# Redesigning a minibinder against HypA

The target is the hydrogenase maturation factor HypA from Eubacteriales.

Target sequence: MHEISVVYDAIRIASENGQKNNIKSINKIFMRIGEFSCINEKSLNFAFDLLKKDTICEDASIIVETIKAKSLCNYCNEEFFIDYTNKICPKCKRHSSNIIGGHEILVWKIEGE

Starting binder sequence: GYVVYLLLPRTMSEKEITDIIMKAIKSGKSKMPQFEAEARKMGIDPKTATEKQVRKAVKELRKKEEHILVNIPQ

Co-folded model of the target and the binder:
């Protein structure tokens, strides 16, 4: 299951960086997840509640920020936001499939004691 | 408590990274190993760096692949 491997890596990253900074208990793990990553937030939280047991993340919550998908127009050399139904450059009106953002799965901030 | 930022230059803007580092400098008690090393290389005091100096350091740090760690004790 994709969410399980994502959570396993998030706990590992948070624990390693918590230990480097002498954090005894992690309270929050902040993630940025691209809207094209195919991550279900409910499944992510379910997997997290199972895998966090007996780690320094045991009492933690995951805080998710969704990153909007973006393309780069090869004709205008400009970035623009896309979704599943609209990938048309707003400047030149050409379709762009050069996706440059929206697949991210990142831990970017942790809080603890 | 502690707040630890794991700044990824590939996926975070220069402005966002600069703003976090400026916040850490203003706290007076942060730990920023990568920023501090880059500032010393540039002849800049990491404890008193201006926003312009921080942006210059961030441009250099963005060339690296590793996290920029910013620990701000609460």
């Amino acid at each position: 299951m994709h969410e399980i491997s994502v959570v396993y890596d998030a706990i590992r990253i948070a624990s390693e960086n918590g230990q480097k900074n002498n954090i005894k208990s992690i309270n929050k793990i902040f993630m940025r997840i691209g809207e094209f990553s195919c991550i279900n937030e409910k499944s992510l939280n379910f997997a997290f509640d199972l895998l966090k047991k007996d780690t320094i993340c045991e009492d933690a919550s995951i805080i998710v920020e969704t990153i909007k998908a973006k393309s780069l127009c090869n004709y205008c050399n400009e970035e623009f936001f896309i979704d599943y139904t609209n990938k048309i450059c707003p400047k030149c009106k050409r379709h762009s499939s050069n996706i440059i953002g929206g697949h991210e799965i990142l831990v970017w901030k942790i809080e603890g004691e | 408590g502690y707040v630890v930022y794991l700044l990824l230059p590939r996926t975070m803007s220069e402005k966002e990274i600069t703003d976090i580092i400026m916040k850490a400098i203003k706290s007076g008690k942060s730990k920023m190993p990568q920023f501090e090393a880059e500032a010393r290389k540039m002849g800049i005091d990491p404890k008193t760096a201006t926003e312009k100096q921080v942006r210059k350091a961030v441009k250099e740090l963005r060339k690296k692949e590793e996290h920029i760690l910013v620990n701000i004790p609460q």

All structures, gains, losses and neutral effects described here are computed estimates, not measurements.

## Round 1

The first changes are p.Leu8Met/p.Glu16Asp. In the starting binder, our reference, loop residue Leu8 rests against target Leu106, and Glu16 in the first helix forms a salt bridge with target Arg32. The variant scores far below the reference and cannot be placed reliably on HypA. Aspartate keeps the charge but is a methylene shorter, so it may not reach the arginine, although the methionine could also be responsible.

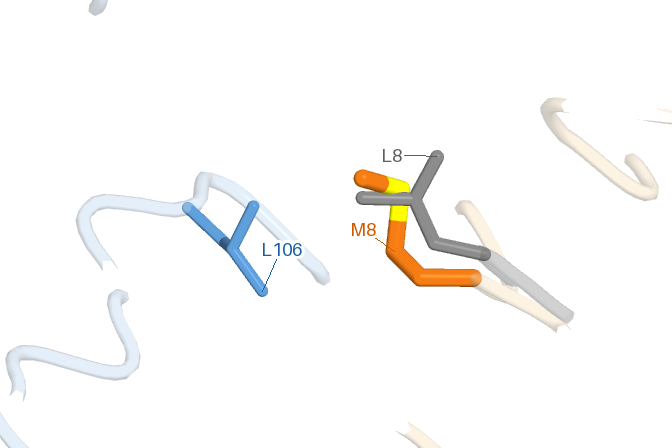
Binder change p.Leu8Met beside target Leu106, with the old side chain gray, the new one orange and the target blue. Dashes in these pictures mark polar contacts in a single prediction; the discussion ignores those that don't recur across predictions.

## Round 2

In p.Gly1Asn/p.Glu16Asp, the same shortening of target Arg32's partner accompanies a change at the binder's N-terminal glycine, which grazes target Gly112 and Glu113. By the model, this design is far less likely to bind. No convincing complex emerges. Asp16 is common to both rounds and is the natural suspect, but neither isolates it.

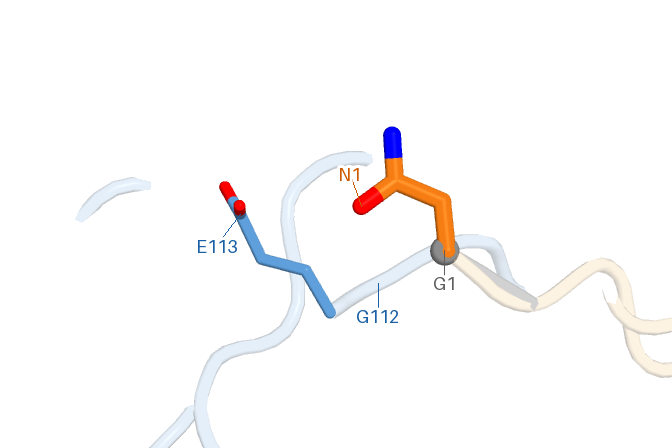
Binder change p.Gly1Asn with target Gly112 and Glu113.

## Round 3

Next comes p.Val4Ala/p.Tyr5Gly/p.Glu16Arg. On the binder's first strand, Val4 contacts target Asn21 and Ile110, pairing with the latter's backbone, while Tyr5 lies against target Trp108 and Lys109. Binder Glu16 supplies the salt bridge. The set is predicted to be severely damaging, and its placement is uncertain. Lost packing surface, a floppier strand and a positive charge facing target Arg32 could each contribute.

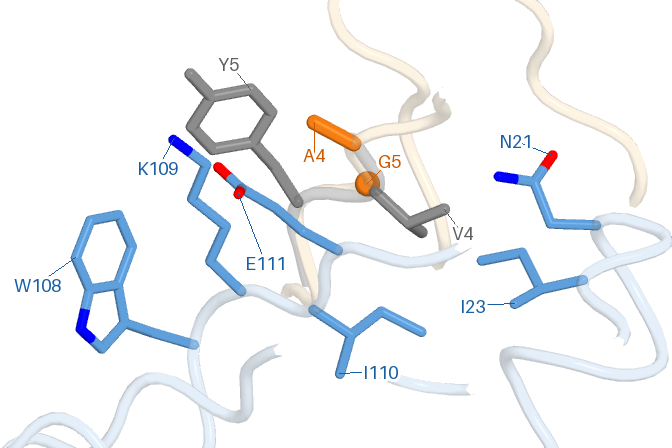
Binder changes p.Val4Ala/p.Tyr5Gly among target Asn21, Ile23 and Trp108 through Glu111.

## Round 4

The single change p.Met12Asp alters a binder loop residue that only brushes target Arg32 and Trp108. The variant is predicted to bind more weakly, even though Asp12 forms a salt bridge with target Arg32. Perhaps the new ion pair does not repay the cost of stripping water from a carboxylate, particularly when binder Glu16 already serves that arginine.

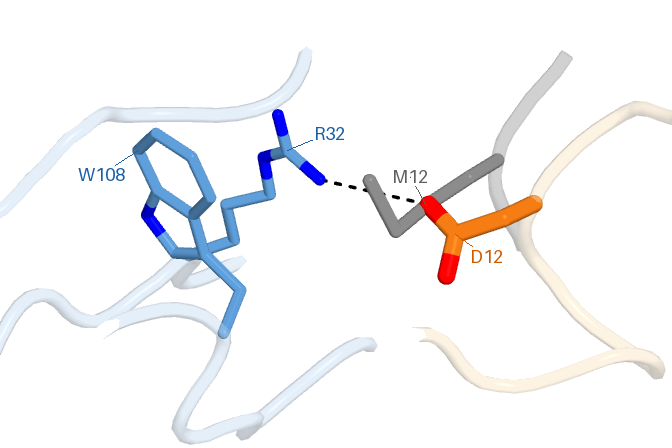
Binder change p.Met12Asp near target Arg32 and Trp108.

## Round 5

With p.Leu8Val/p.His67Trp, both changes fall in binder loops: Leu8 touches target Leu106, and His67 has no lasting contact with HypA. Together they are expected to hurt.

Trp67 now lies against target Ile13 and Asn17, Val8 has no steady partner, and the binder shifts. Its Tyr2 trades target Ile23 and the backbone bond to Gly112 for Asn27 and Glu111, and its Val3 leaves target Lys109. The added aromatic contact may come at the expense of the first strand's seating.

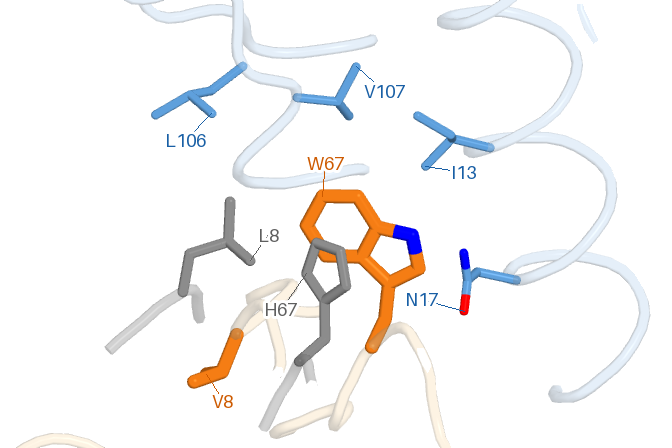
Binder changes p.Leu8Val/p.His67Trp with target Ile13, Asn17, Leu106 and Val107.

## Round 6

Here p.Glu16Gln alone turns the binder carboxylate that pairs with target Arg32 into an amide. Predicted binding is much weaker, and the model finds no dependable arrangement for the complex. Because glutamine is nearly the same size as glutamate, the negative charge is probably what matters. An amide can still hydrogen-bond to arginine, but it cannot form an ion pair.

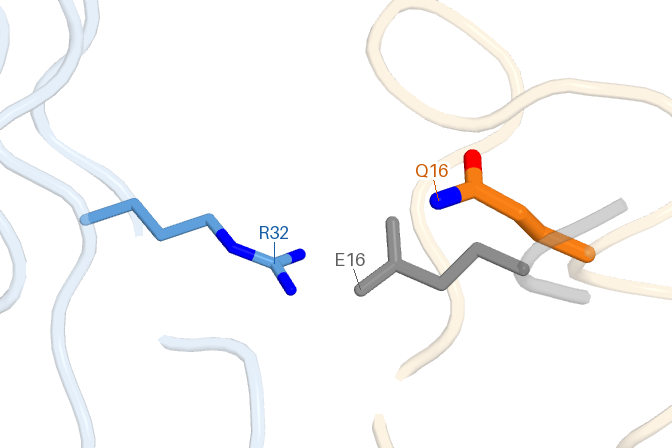
Binder change p.Glu16Gln opposite target Arg32.

## Round 7

The changes p.Gly1Tyr/p.Tyr5Asp/p.Asn71His span the binder. Gly1 sits lightly by target Gly112 and Glu113, Tyr5 covers target Trp108 and Lys109, and Asn71 on the second strand touches and hydrogen-bonds to target Asn21. This combination scores far below the reference, with no trustworthy binding geometry. Losing the aromatic ring or disturbing the amide pairing could explain it, but the effects cannot be separated.

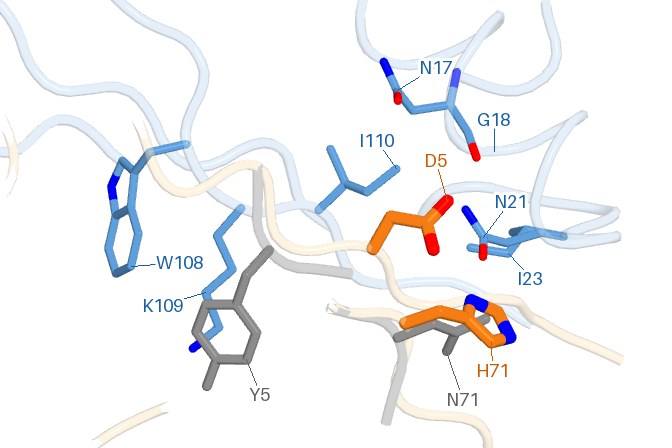
Binder changes p.Tyr5Asp/p.Asn71His superposed on the reference pose, with target Asn21, Trp108 and Lys109.

## Round 8

This round tests p.Tyr2Met/p.Met12Trp/p.His67Trp. Binder Tyr2, on the first strand, leans on target Ile23 and pairs with the backbone of target Gly112. Binder Met12 skims target Arg32 and Trp108, while binder His67 has no steady partner. The model makes binding far less likely. It does not settle on a pose, so crowding by the new tryptophans is only a guess.

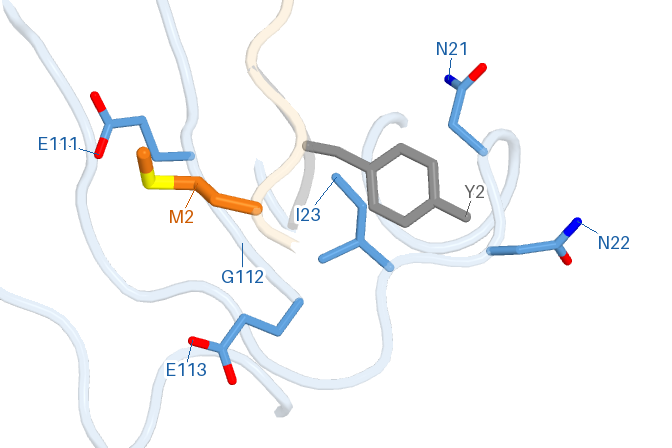
Binder change p.Tyr2Met with target Asn21 through Ile23 and Glu111 through Glu113.

## Round 9

In p.Tyr2Gln/p.Leu6Val/p.Glu16Arg, binder Tyr2 (against target Ile23 and Gly112) and Glu16 (against target Arg32) change along with Leu6. That first-strand leucine contacts target Asn17 and Trp108 and bonds to the tryptophan's backbone. The trio is expected to hurt badly.

The binder docks differently: Gln2 merely grazes target Asn27 and Glu111 through Glu113, Val6 meets target Lys109, and Arg16 holds nothing steadily. Repulsion from target Arg32 plausibly contributes to the rearrangement.

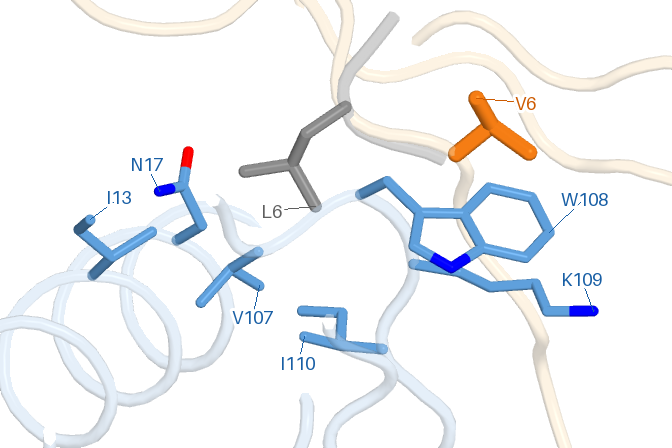
Binder change p.Leu6Val with target Ile13, Asn17 and Val107 through Ile110.

## Round 10

The variant p.Tyr5Asp/p.Met12Leu/p.Leu69Met replaces the binder ring lying on target Trp108 and Lys109, plus two marginal residues: Met12, near target Arg32 and Trp108, and second-strand Leu69, near target Asn17. It is predicted to bind much more weakly, and its position is unresolved. Asp5 recurs from round 7, suggesting that a short, charged group substitutes poorly for a broad aromatic face.

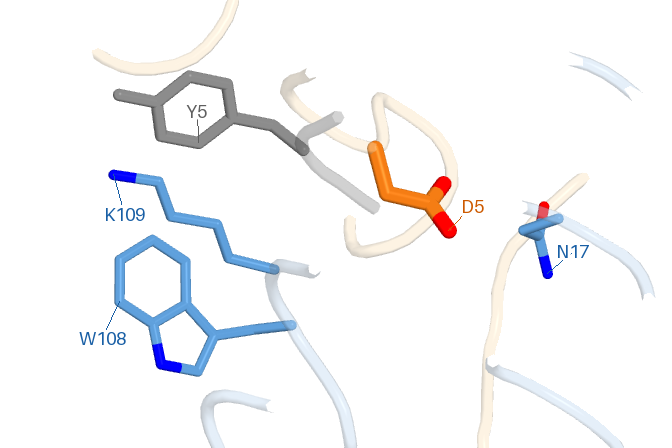
Binder change p.Tyr5Asp with target Asn17, Trp108 and Lys109.

## Round 11

With p.Tyr5Trp/p.Glu16Ser/p.Leu69Phe, the binder gets a larger ring over target Trp108 and Lys109, a small hydroxyl in place of target Arg32's partner, and an aromatic where leucine brushes target Asn17. The result scores far below the reference. No reliable complex is obtained. Given round 6, losing the charge may be enough, so this says little about tryptophan at position 5.

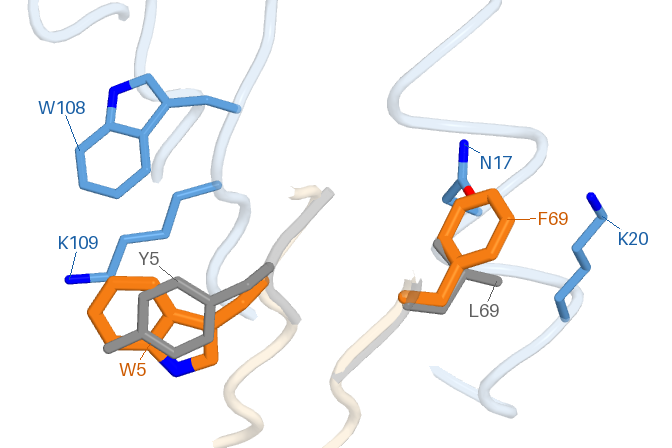
Binder changes p.Tyr5Trp/p.Leu69Phe superposed on the reference pose, with target Asn17, Lys20, Trp108 and Lys109.

## Round 12

The pair p.Tyr2Asn/p.Leu69Val shrinks a side chain on each binder strand. Tyr2 contacts target Ile23 and the Gly112 backbone, and Leu69 just reaches target Asn17. The changes are predicted to be advantageous, and this design becomes the reference.

Asn2 keeps both of the tyrosine's interactions, so the ring appears dispensable. Val69 lightly touches target Asn17 and Asn21, while binder Leu8 loses target Leu106. The contacts do not explain the gain, though valine's preference for strands might contribute.

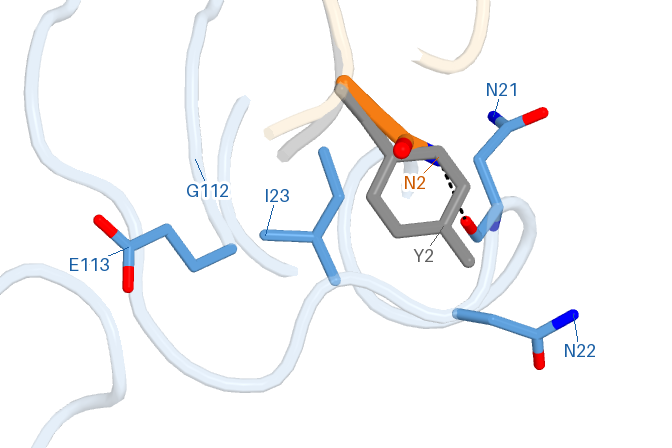
Binder change p.Tyr2Asn with target Asn21 through Ile23, Gly112 and Glu113.

## Round 13

On the new reference comes p.Leu6Ile/p.Glu65Tyr. Binder Leu6 sits against target Asn17 and Trp108, with a backbone bond to the latter, while binder loop residue Glu65 has no stable target contact. The prediction is much weaker binding.

Ile6 touches target Trp108 and Lys109 but lacks the backbone bond and the Asn17 contact, and Tyr65 stays unengaged. Poorer strand pairing is a likely cause, but either change could lie behind it.

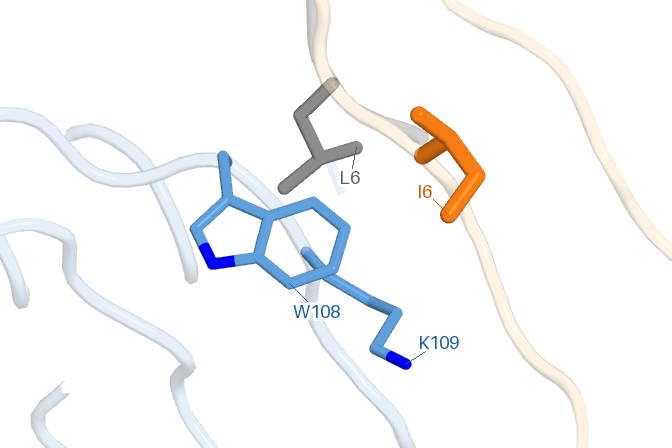
Binder change p.Leu6Ile with target Trp108 and Lys109, the old binder superposed on the new pose.

## Round 14

The changes p.Val3Asn/p.Val4Thr make the binder's first strand more polar. Val3 lies against target Lys109 and Glu111, and Val4 contacts target Asn21 and Ile110, bonding to the Ile110 backbone. They are predicted to be tolerated, scoring about level with the reference, and are not carried forward.

Asn3 now pairs with the backbone of target Gly112. Thr4 touches target Lys109 and Glu111, hydrogen-bonding to the glutamate, and binder Leu6 also reaches that lysine. The strand seems to slip in register, with new polar contacts perhaps offsetting lost packing.

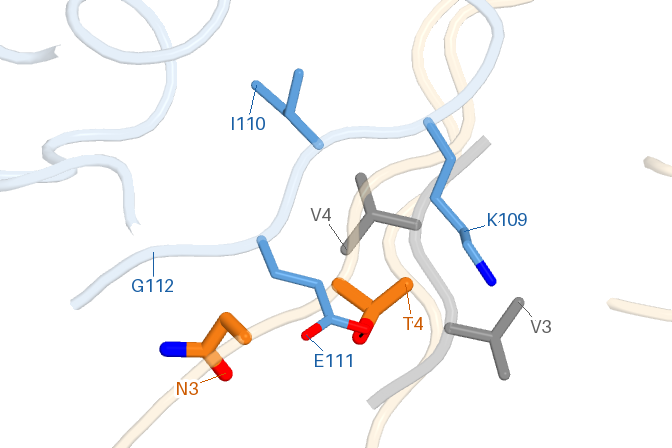
Binder changes p.Val3Asn/p.Val4Thr with target Lys109 through Gly112, the old binder superposed on the new pose.

## Round 15

In p.Leu7Met/p.Asn71His, the binder changes at first-strand Leu7, which skims target Trp108, and at Asn71, the hydrogen-bond partner of target Asn21. This pair is expected to hurt greatly. The model cannot place it with any certainty. His71 also appears in round 7, hinting that imidazole replaces the amide poorly, though it is not tested alone.

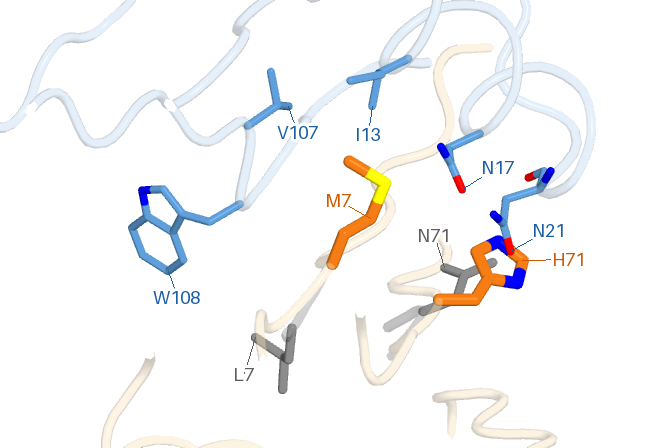
Binder changes p.Leu7Met/p.Asn71His superposed on the reference pose, with target Asn17, Asn21 and Trp108.

## Round 16

Aromatics enter the binder's first strand with p.Asn2Phe/p.Val3Trp. Asn2 meets target Ile23 and the Gly112 backbone, and Val3 rests on target Lys109 and Glu111. By the model, binding becomes far less likely.

Phe2 moves to target Glu111, Trp3 takes over the backbone bond to target Gly112, and binder Leu6 picks up target Lys109. A similar slip is tolerated in round 14, so the bulky rings may simply fit this register less well than small polar groups.

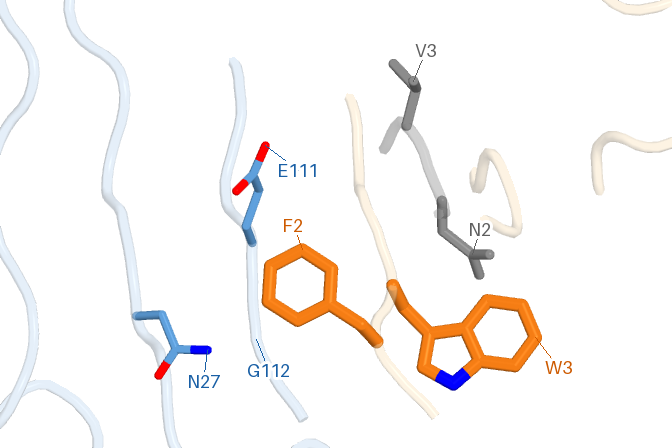
Binder changes p.Asn2Phe/p.Val3Trp with target Asn27, Glu111 and Gly112, the old binder superposed on the new pose.

## Round 17

The lone change p.Glu14Leu falls in the binder's first helix, at a position with no persistent target contact. It scores above the reference and is carried forward. Leu14 does not engage HypA either, so the contacts offer no explanation. Leucine suits helices and might steady the one carrying binder Glu16, but that is conjecture.

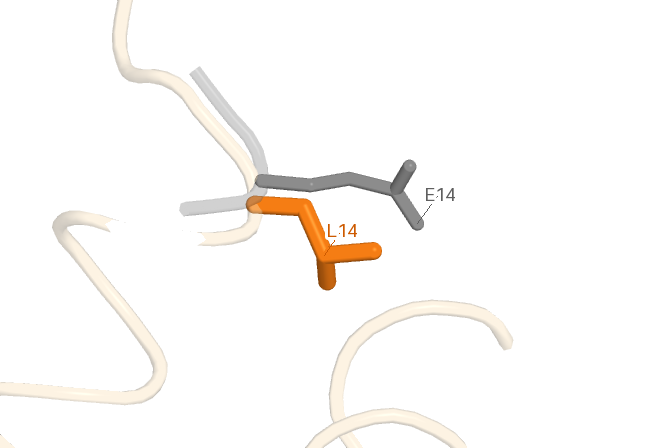
Binder change p.Glu14Leu, with no target residue near enough to draw.

## Round 18

Next, p.Asn2Gln/p.Glu16His lengthens the binder amide beside target Ile23 and Gly112 and replaces the acid paired with target Arg32. The design is predicted to bind more weakly and is set aside.

Gln2 keeps the existing contacts and adds a hydrogen bond to the backbone of target Asn21, but His16 finds no steady partner. Losing the salt bridge probably outweighs whatever the new bond offers.

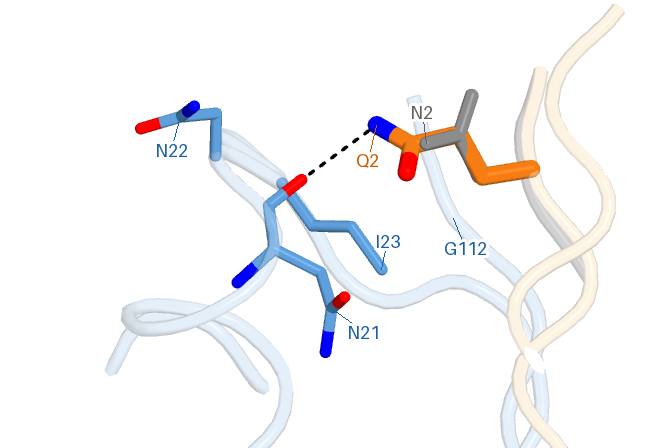
Binder change p.Asn2Gln with target Asn21 through Ile23 and Gly112.

## Round 19

The changes are p.Val4Ile/p.Leu6Ile/p.Leu8Ser. Binder Val4 contacts target Asn21 and Ile110, binder Leu6 contacts target Asn17 and Trp108, and in this reference binder Leu8 again rests on target Leu106. The variant is predicted to bind more tightly and becomes the reference.

Ile4 keeps valine's contacts and also reaches target Ile23, while Ser8 lets go of target Leu106. Ile6 preserves leucine's packing and backbone bond, so the loss in round 13 cannot mean that isoleucine never fits here. Fuller hydrophobic packing at position 4 is an attractive explanation, but no change is isolated.

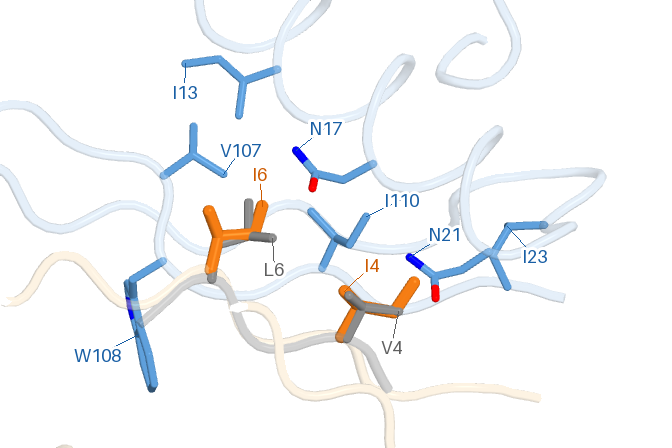
Binder changes p.Val4Ile/p.Leu6Ile with target Asn17, Asn21, Ile23, Trp108 and Ile110.

## What HypA wants from a binder

The best design is that of round 19, which carries p.Tyr2Asn/p.Val4Ile/p.Leu6Ile/p.Leu8Ser/p.Glu14Leu/p.Leu69Val. It scores far above the start, and its interface is predicted with confidence.

Final binder sequence: GNVIYILSPRTMSLKEITDIIMKAIKSGKSKMPQFEAEARKMGIDPKTATEKQVRKAVKELRKKEEHIVVNIPQ

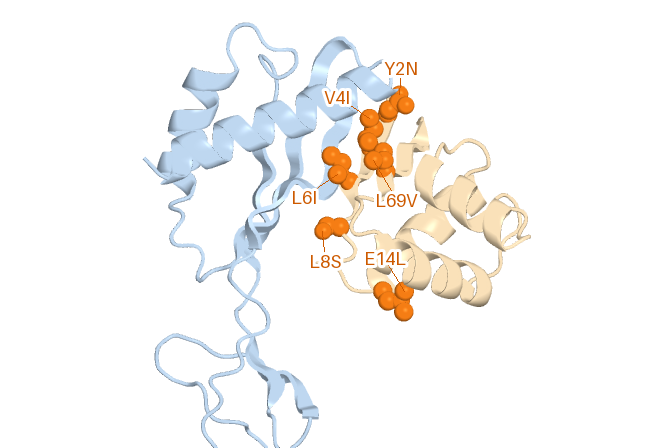
The final complex, with HypA pale blue, the binder pale orange and side chains that differ from the start as orange spheres.

The predictions favor a binder strand running antiparallel to HypA's C-terminal strand, with binder positions 2, 4 and 6 bonded to the backbones of target Gly112, Ile110 and Trp108. Position 2 needs no ring, since asparagine suffices against target Ile23. Positions 4 and 6 favor aliphatic side chains, both isoleucine in the best design, which tuck toward the target helix bearing Asn17 and Asn21. On the strand's other face, the favored binder residues are a compact Val3 against target Lys109 and Glu111 and an aromatic Tyr5 over target Trp108 and Lys109.

Beyond the strand, the clearest preference is for binder Glu16 opposite target Arg32: every variant replacing it scores lower, including glutamine alone. Keeping binder Asn71 against target Asn21 is also favored, on weaker evidence. Binder Leu14 is expected to help without a steady target contact, and contact with target Leu106 appears dispensable.

The predictions argue against neutralizing, reversing or shortening binder Glu16, and against adding an aspartate at position 12. From combined changes only, they also disfavor stripping the ring from position 5 and loading positions 2 and 3 with aromatics together. They favor preserving strand pairing and the existing salt bridge over collecting extra contacts.